Reading a nanobody interface with a bacterial Ig domain

The starting design is a nanobody that sits against the strands of a bacterial Ig domain-containing protein from Streptomyces, touching it with all three binding loops (CDRs). The target sequence may be just one domain of that protein.

Target: MVGSITVSADHKTVRHGQSVTFAGHVKGVKAGTTLVLQHRMNGKWTTLRTTTVVNRNGNFSIRRAFTAKGNETVRVVTRDGKVMSSPVSVKVS

Starting design: QVQLVESGGGLVQAEGSLRLSCLVSGDIESFPFMGWYRQAPGKQREFVARIIGDGTTDYADSVRGRFTISKDNSKKTLYLQMGSLQPEDTAVYYCRLNFNTPYWGQGTQVTVSS

Predicted complex (target, then binder):
């Protein structure tokens, strides 16, 4: 079985310092699994310290403030790196 | 493609209660963000409450402690239990589901008389 993570953001544009909530659903990923947020910088994915846990129904949410202006591209990934979401972009103004 | 139908609005005396319902024509579990907004005459639409797919809830400060958002996936329905209603809560209430694109209901009128 190939696992999957679906994620969306509650806001696609925020002011710097404001938070965005990312929420979604997993398939093929056990409840209790830790998910991490990664951001793309200079073509590389860097793991952020922001984490969450998959609940009993396969749902999750992650809230993070963004302080640097510009486009922030993120994804949600299992800690072992085996399952990852499509990228989501947030414009920080 | 997805339709939202609000019901449960009406006229109520101050300090009264109402329960709003929002019936979803699609799979409610597909929407990570579900919520209620309201618009009073002459004002912009404002956030009231939301529930996220994992059960996390958020409320506007003006309604915290008085309103409760919930959902019933089997009935494909989002609820807003409104208690301790005041005239300032008078508005058209809209449900909203968000999955990349927001979907809005038609609205239901809530009128709170003093």
């Amino acid at each position: 079985m190939v696992g999957s993570i679906t994620v969306s953001a509650d806001h696609k544009t925020v002011r710097h310092g404001q938070s965005v909530t990312f929420a979604g659903h997993v398939k093929g990923v056990k409840a209790g699994t830790t998910l991490v947020l990664q951001h793309r910088m200079n073509g590389k994915w860097t793991t952020l310290r922001t984490t969450t846990v998959v609940n009993r129904n396969g749902n999750f949410s992650i809230r993070r403030a963004f302080t640097a202006k510009g486009n922030e591209t993120v994804r949600v990934v299992t800690r072992d790196g085996k399952v990852m979401s499509s990228p989501v972009s947030v414009k920080v103004s | 493609q997805v339709q939202l139908v609000e019901s449960g609005g009406g006229l109520v005396q101050a300090e009264g209660s109402l329960r709003l319902s929002c019936l979803v024509s699609g799979d409610i579990e597909s929407f990570p963000f579900m919520g209620w907004y309201r618009q009073a005459p002459g004002k912009q639409r404002e956030f009231v409450a939301r529930i996220i797919g994992d059960g996390t809830t958020d409320y506007a400060d003006s309604v915290r402690g008085r309103f409760t958002i919930s959902k019933d996936n089997s009935k494909k329905t989002l609820y807003l239990q409104m208690g301790s209603l005041q005239p300032e809560d008078t508005a058209v209430y809209y449900c909203r589901l968000n999955f990349n694109t927001p979907y809005w209901g038609q609205g239901t009128q809530v009128t709170v008389s003093s």

Numbering runs sequentially along each chain and follows no antibody scheme. In CDR1, Pro32 rests on target Ala23, while Phe33 covers target Ser8, Ala9, Asp10, Thr21 and Ala23. In CDR2, Arg50 forms a salt bridge with target Asp10 and a hydrogen bond to target Thr21, and Gly53 and Asp54 meet the target strand from Asn59 to Ser61. In CDR3, Phe99 leans on target Thr6.

Every structure and outcome here is computed, and none has been confirmed by experiment. Each variant carries swaps in the binder and is compared with the parent sequence, the best design up to that point.

1. Q: What does D54N+N98T, in CDR2 and CDR3, do?
A: It is predicted to weaken binding, and the starting design remains the parent sequence. Asn54 stays against target Asn59 and Phe60 but loses the hydrogen bonds Asp54 made to target Ser61. Thr98 gives up a faint touch on target Ala9 and Asp10, and Arg50 releases target Thr21. The lost bonds may explain the drop, though neither swap is isolated.

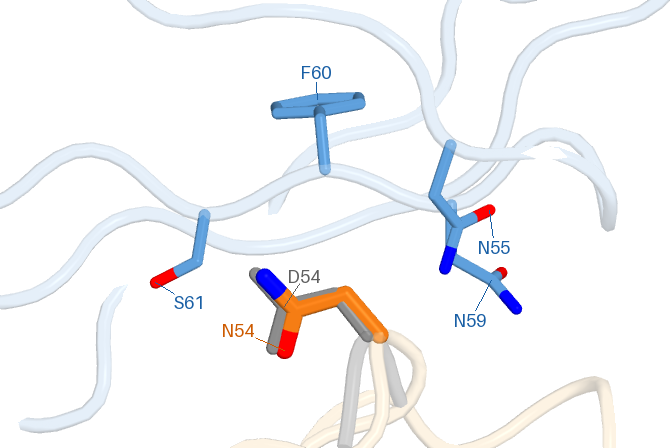
D54N beside target Asn55, Asn59, Phe60 and Ser61, with the old side chain gray, the new one orange and target residues blue. In every panel, a dashed line is a polar contact in that particular model; the text counts only contacts that most of the models share.

2. Q: How does F33T in CDR1 fare?
A: Computed binding goes down sharply, and the swap is dropped. The variant cannot be placed reliably on the target. A small, polar threonine probably cannot replace the broad ring that spanned target Ser8 to Asp10, Thr21 and Ala23.

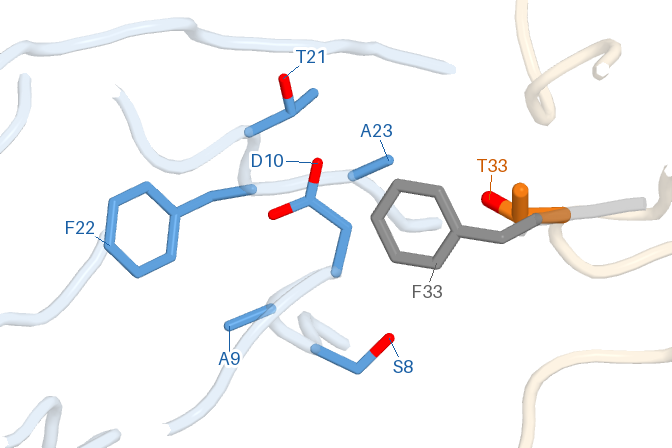
F33T laid onto the earlier design's pose, near target Ser8, Ala9, Asp10, Thr21 and Ala23.

3. Q: What follows from N98K in CDR3?
A: This variant is expected to be a stronger binder and becomes the parent sequence. Where asparagine only grazed the target, the longer lysine hydrogen-bonds to the backbone of target Ala9. Neighboring Phe99 gains contact with target Val7 and a backbone hydrogen bond to target Ser8, suggesting that the loop settles more closely.

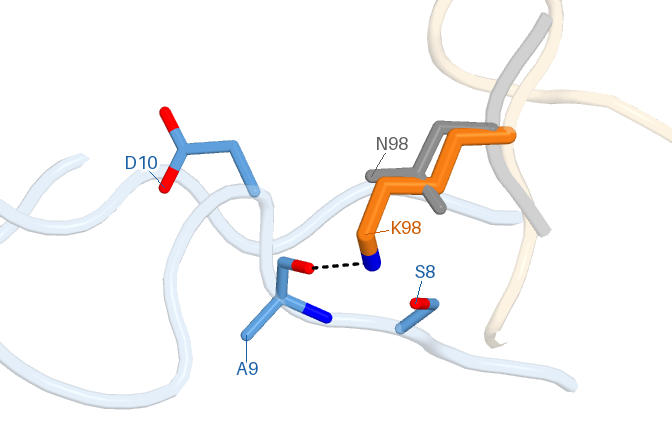
N98K with target Ser8, Ala9 and Asp10.

4. Q: What happens with P32A+K98Y, in CDR1 and CDR3?
A: Computed binding goes up, and both swaps are carried forward. Ala32 rests on target Ala23 as proline did. Tyr98 loses lysine's hydrogen bond and only brushes target Ser8, Ala9 and Lys12. The gains lie elsewhere: Ser30 makes a backbone hydrogen bond to target His25, and Phe99 reaches target Gly24 and His25 while surrendering its bond to target Ser8. Either swap could be behind this apparent reseating.

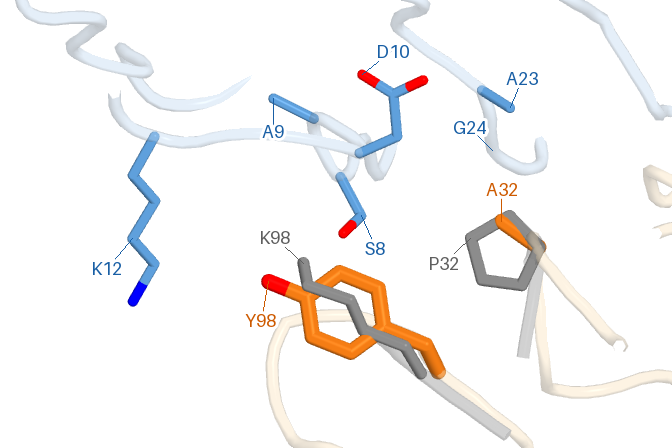
P32A+K98Y with target Ser8, Ala9, Asp10, Lys12, Ala23 and Gly24.

5. Q: What is the effect of G53N+D54V in CDR2?
A: The pair is predicted to strengthen binding and joins the parent sequence. Asn53 keeps glycine's backbone hydrogen bond to target Asn59, lies against that residue, and adds a bond to the backbone of target Gly24. Val54 trades aspartate's hydrogen bonds for nonpolar contact along target Asn59, Phe60 and Ser61. Both changes could contribute.

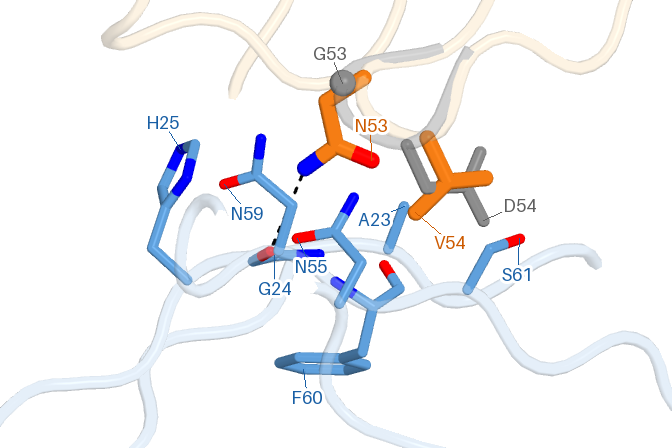
G53N+D54V with target Gly24, His25, Asn59, Phe60 and Ser61.

6. Q: Where does N53F+F99L, in CDR2 and CDR3, lead?
A: A much weaker binder is expected, so the parent sequence stays. No dependable binding arrangement emerges. Phenylalanine at 53 lacks the amide that can bond to target Gly24, and leucine at 99 lacks the flat ring that covered target Thr6 to Ser8, Gly24 and His25. The blame cannot be divided.

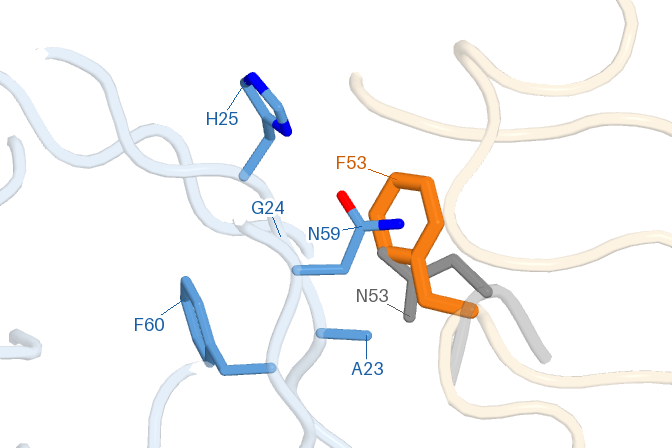
N53F with target Ala23, Gly24, His25, Asn59 and Phe60.

7. Q: What about F31Q+F99Q, in CDR1 and CDR3?
A: Computed binding falls steeply, and neither swap is kept. Phe31 only skimmed target His25, and Gln31 finds no lasting contact. Gln99 still touches target Thr6 and hydrogen-bonds to target Ser8, but leaves target Val7, Gly24 and His25. Polar bonds seem a poor exchange for that coverage, although Phe31 might also support its own loop.

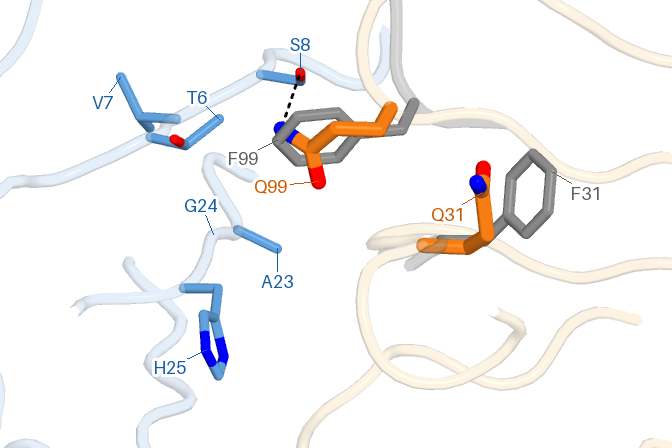
F31Q+F99Q with target Thr6, Val7, Ser8, Gly24 and His25.

8. Q: What does Y98R in CDR3 bring?
A: Predicted binding is essentially unchanged, and Tyr98 stays. Arginine replaces tyrosine's light touch with hydrogen bonds to target Ser8 and the backbone of target Ala9, while Arg50 loses its bond to target Thr21. Gain and loss may cancel.

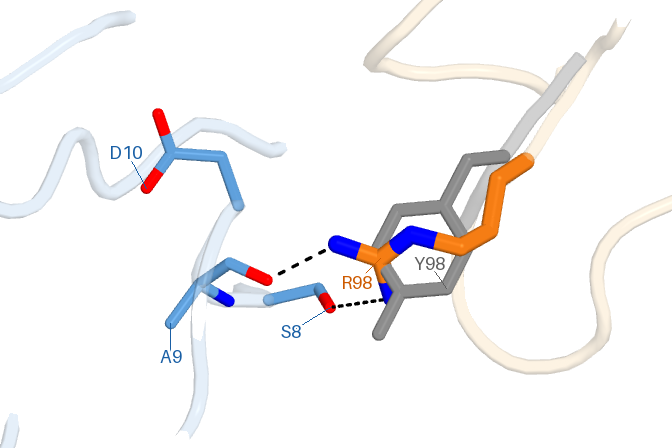
Y98R with target Ser8, Ala9 and Asp10.

9. Q: How does A32L+N100V, in CDR1 and CDR3, compare?
A: It is predicted to weaken binding greatly and is set aside. Leu32 extends from target Ala23 onto Gly24, and Val100 loses asparagine's marginal contact with target Val7. Meanwhile Phe99 comes away from target Val7, Ser8 and Gly24. The larger leucine may crowd the ring out, though the swap at 100 could also move it.

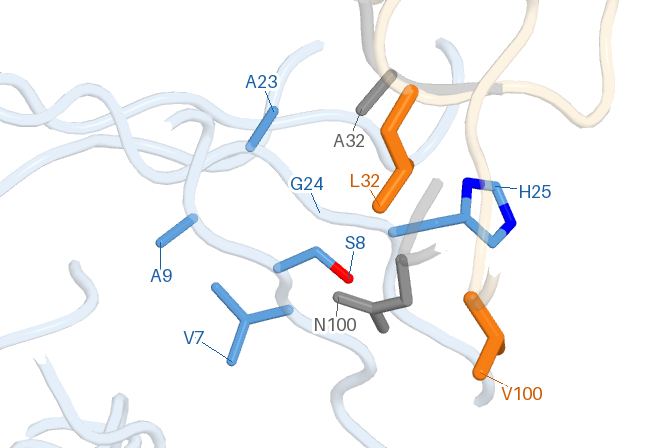
A32L+N100V with target Val7, Ser8, Ala23, Gly24 and His25.

10. Q: What comes of F99A in CDR3?
A: Computed binding goes down, and Phe99 is retained. Alanine makes only a backbone hydrogen bond to target Ser8, leaving the ring's footprint across target Thr6 to Ser8, Gly24 and His25 uncovered. This lone swap points to the side chain's packing as a real contribution in the model.

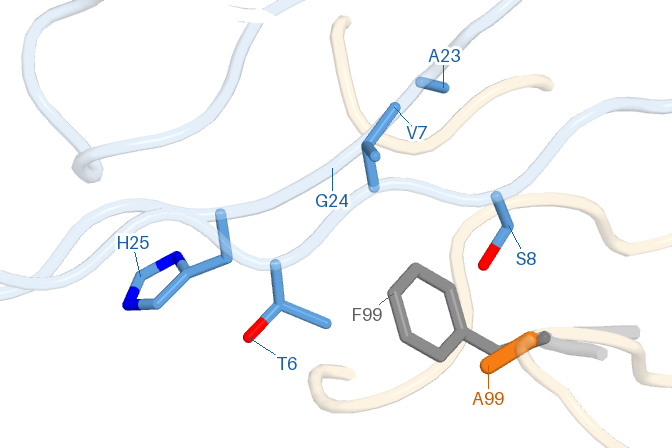
F99A with target Thr6, Val7, Ser8, Gly24 and His25.

11. Q: How does S30G+V54D, in CDR1 and CDR2, turn out?
A: The variant is expected to be a weaker binder and is not adopted. Gly30 preserves the backbone hydrogen bond to target His25. Asp54 bonds to target Ser61 but loses valine's fit along target Asn59 to Ser61. Packing there may be worth more than a polar bond, although glycine could also loosen CDR1.

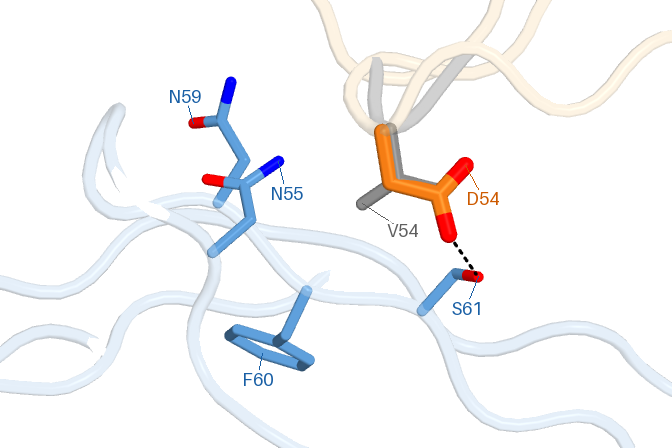
V54D with target Asn55, Asn59, Phe60 and Ser61.

12. Q: What does A32Q in CDR1 change?
A: Computed binding drops a long way, so Ala32 stays. Glutamine keeps contact with target Ala23 and adds a hydrogen bond to target Ser8, while Arg50 presses on target Asp10 and Tyr98 on target Ser8. Yet Phe99 loses target Val7, Ser8 and Gly24, just as it did alongside Leu32. A long side chain at 32 appears to compete with the ring for room.

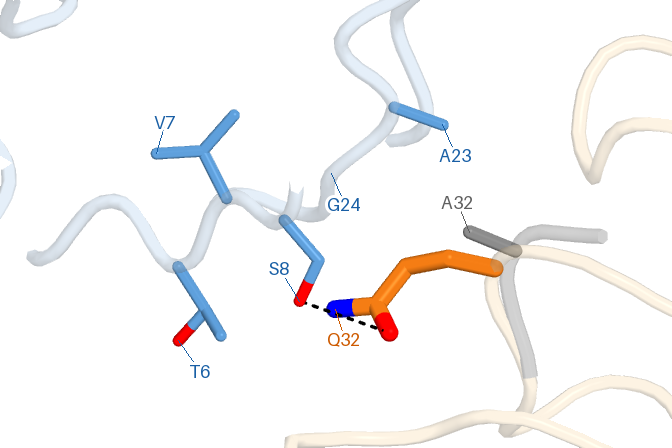
A32Q with target Thr6, Val7, Ser8, Ala23 and Gly24.

13. Q: What results from F33M+F99S, in CDR1 and CDR3?
A: The pair is predicted to weaken binding severely and is discarded. Met33 holds target Ala9, Asp10 and Ala23 but misses Ser8 and Thr21. Ser99 abandons the ring's patch and merely grazes target Ser8 and Lys12. Ala32, Arg50 and Ile52 pick up some packing, but hydrogen bonds from Arg50 to target Thr21 and from Asn53 to target Asn59 disappear. Removing both rings probably unseats the interface.

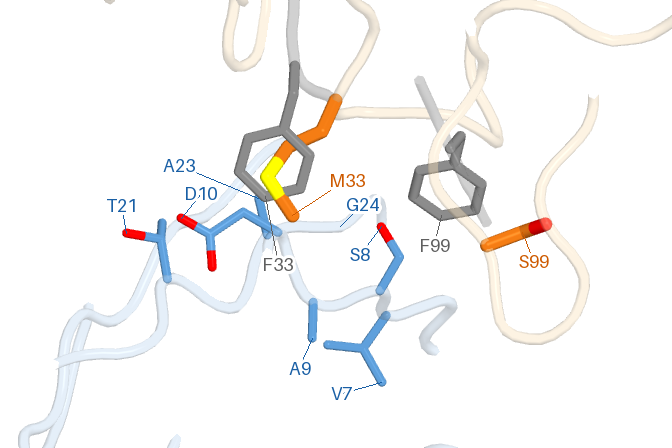
F33M+F99S with target Ser8, Ala9, Asp10, Thr21, Ala23 and Gly24.

14. Q: How does F99K in CDR3 perform?
A: A weaker binder is expected, and the parent sequence is kept. Like alanine, lysine offers only a backbone hydrogen bond to target Ser8, and Arg50's added packing on target Asp10 does not compensate. Length alone apparently cannot stand in for a flat, nonpolar face.

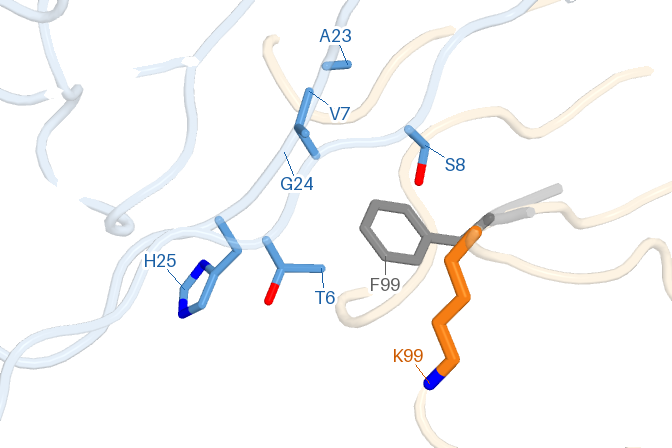
F99K with target Thr6, Val7, Ser8, Gly24 and His25.

15. Q: What happens with F99Y+N100D in CDR3?
A: Computed binding goes down, and both swaps are left behind. Tyr99 touches and hydrogen-bonds to target Thr6, with a backbone bond to target Ser8, but no longer lies across target Val7, Gly24 and His25. Asp100 makes no sustained contact. The hydroxyl may redirect the ring, though the new charge beside it could also matter.

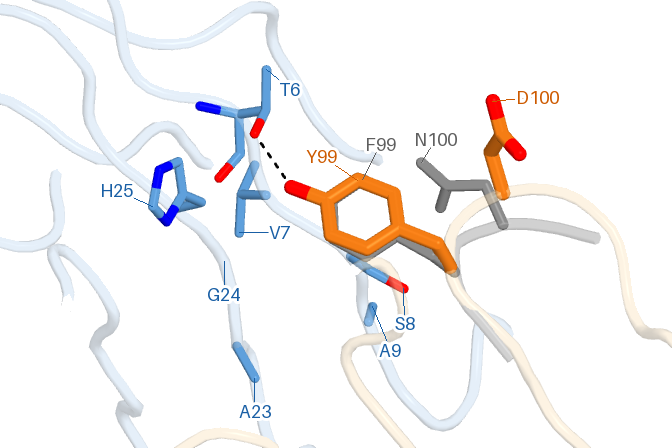
F99Y+N100D with target Thr6, Val7, Ser8, Gly24 and His25.

16. Q: What does S30T+N100H, in CDR1 and CDR3, do?
A: Predicted binding holds about level, and the parent sequence stands. Thr30 keeps the backbone hydrogen bond to target His25. His100, replacing an asparagine that hardly reached the target, lies against target Ser8 and hydrogen-bonds to it and to the backbone of target Val7. The contacts do not explain why this brings no gain.

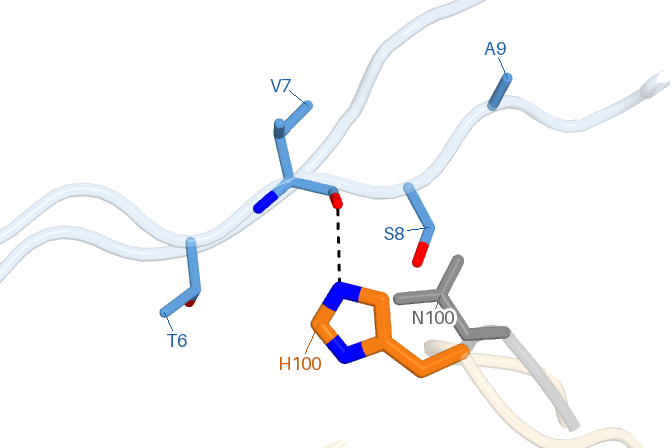
N100H with target Thr6, Val7, Ser8 and Ala9.

The best design overall is variant 5, which differs from the start by P32A+G53N+D54V+N98Y. It is expected to be a much stronger binder than the starting design, and its interface is modelled with confidence.

Final design: QVQLVESGGGLVQAEGSLRLSCLVSGDIESFAFMGWYRQAPGKQREFVARIINVGTTDYADSVRGRFTISKDNSKKTLYLQMGSLQPEDTAVYYCRLYFNTPYWGQGTQVTVSS

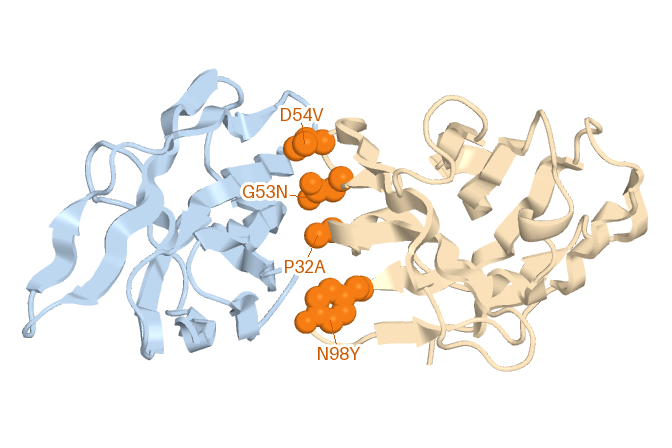
The whole final complex, with the target pale blue, the binder pale orange and side chains that differ from the start as orange spheres.

The predictions favor a binder that lays two phenylalanine rings across this target's strands: Phe33 over target Ser8 to Asp10, Thr21 and Ala23, and Phe99 over target Thr6 to Ser8, Gly24 and His25. Position 32 does best with a small side chain such as alanine, which appears to leave Phe99 room.

Around this core, the favored design has Arg50 paired with target Asp10 and Thr21, though that position was never varied. Asn53 links target Gly24 and Asn59, and a compact, nonpolar Val54 lies along target Asn59 to Ser61. Position 30 reaches target His25 through its backbone, and position 98 accepts tyrosine or arginine about equally.

The predictions argue against replacing either ring, lengthening the side chain at 32, or trading broad packing for extra hydrogen bonds.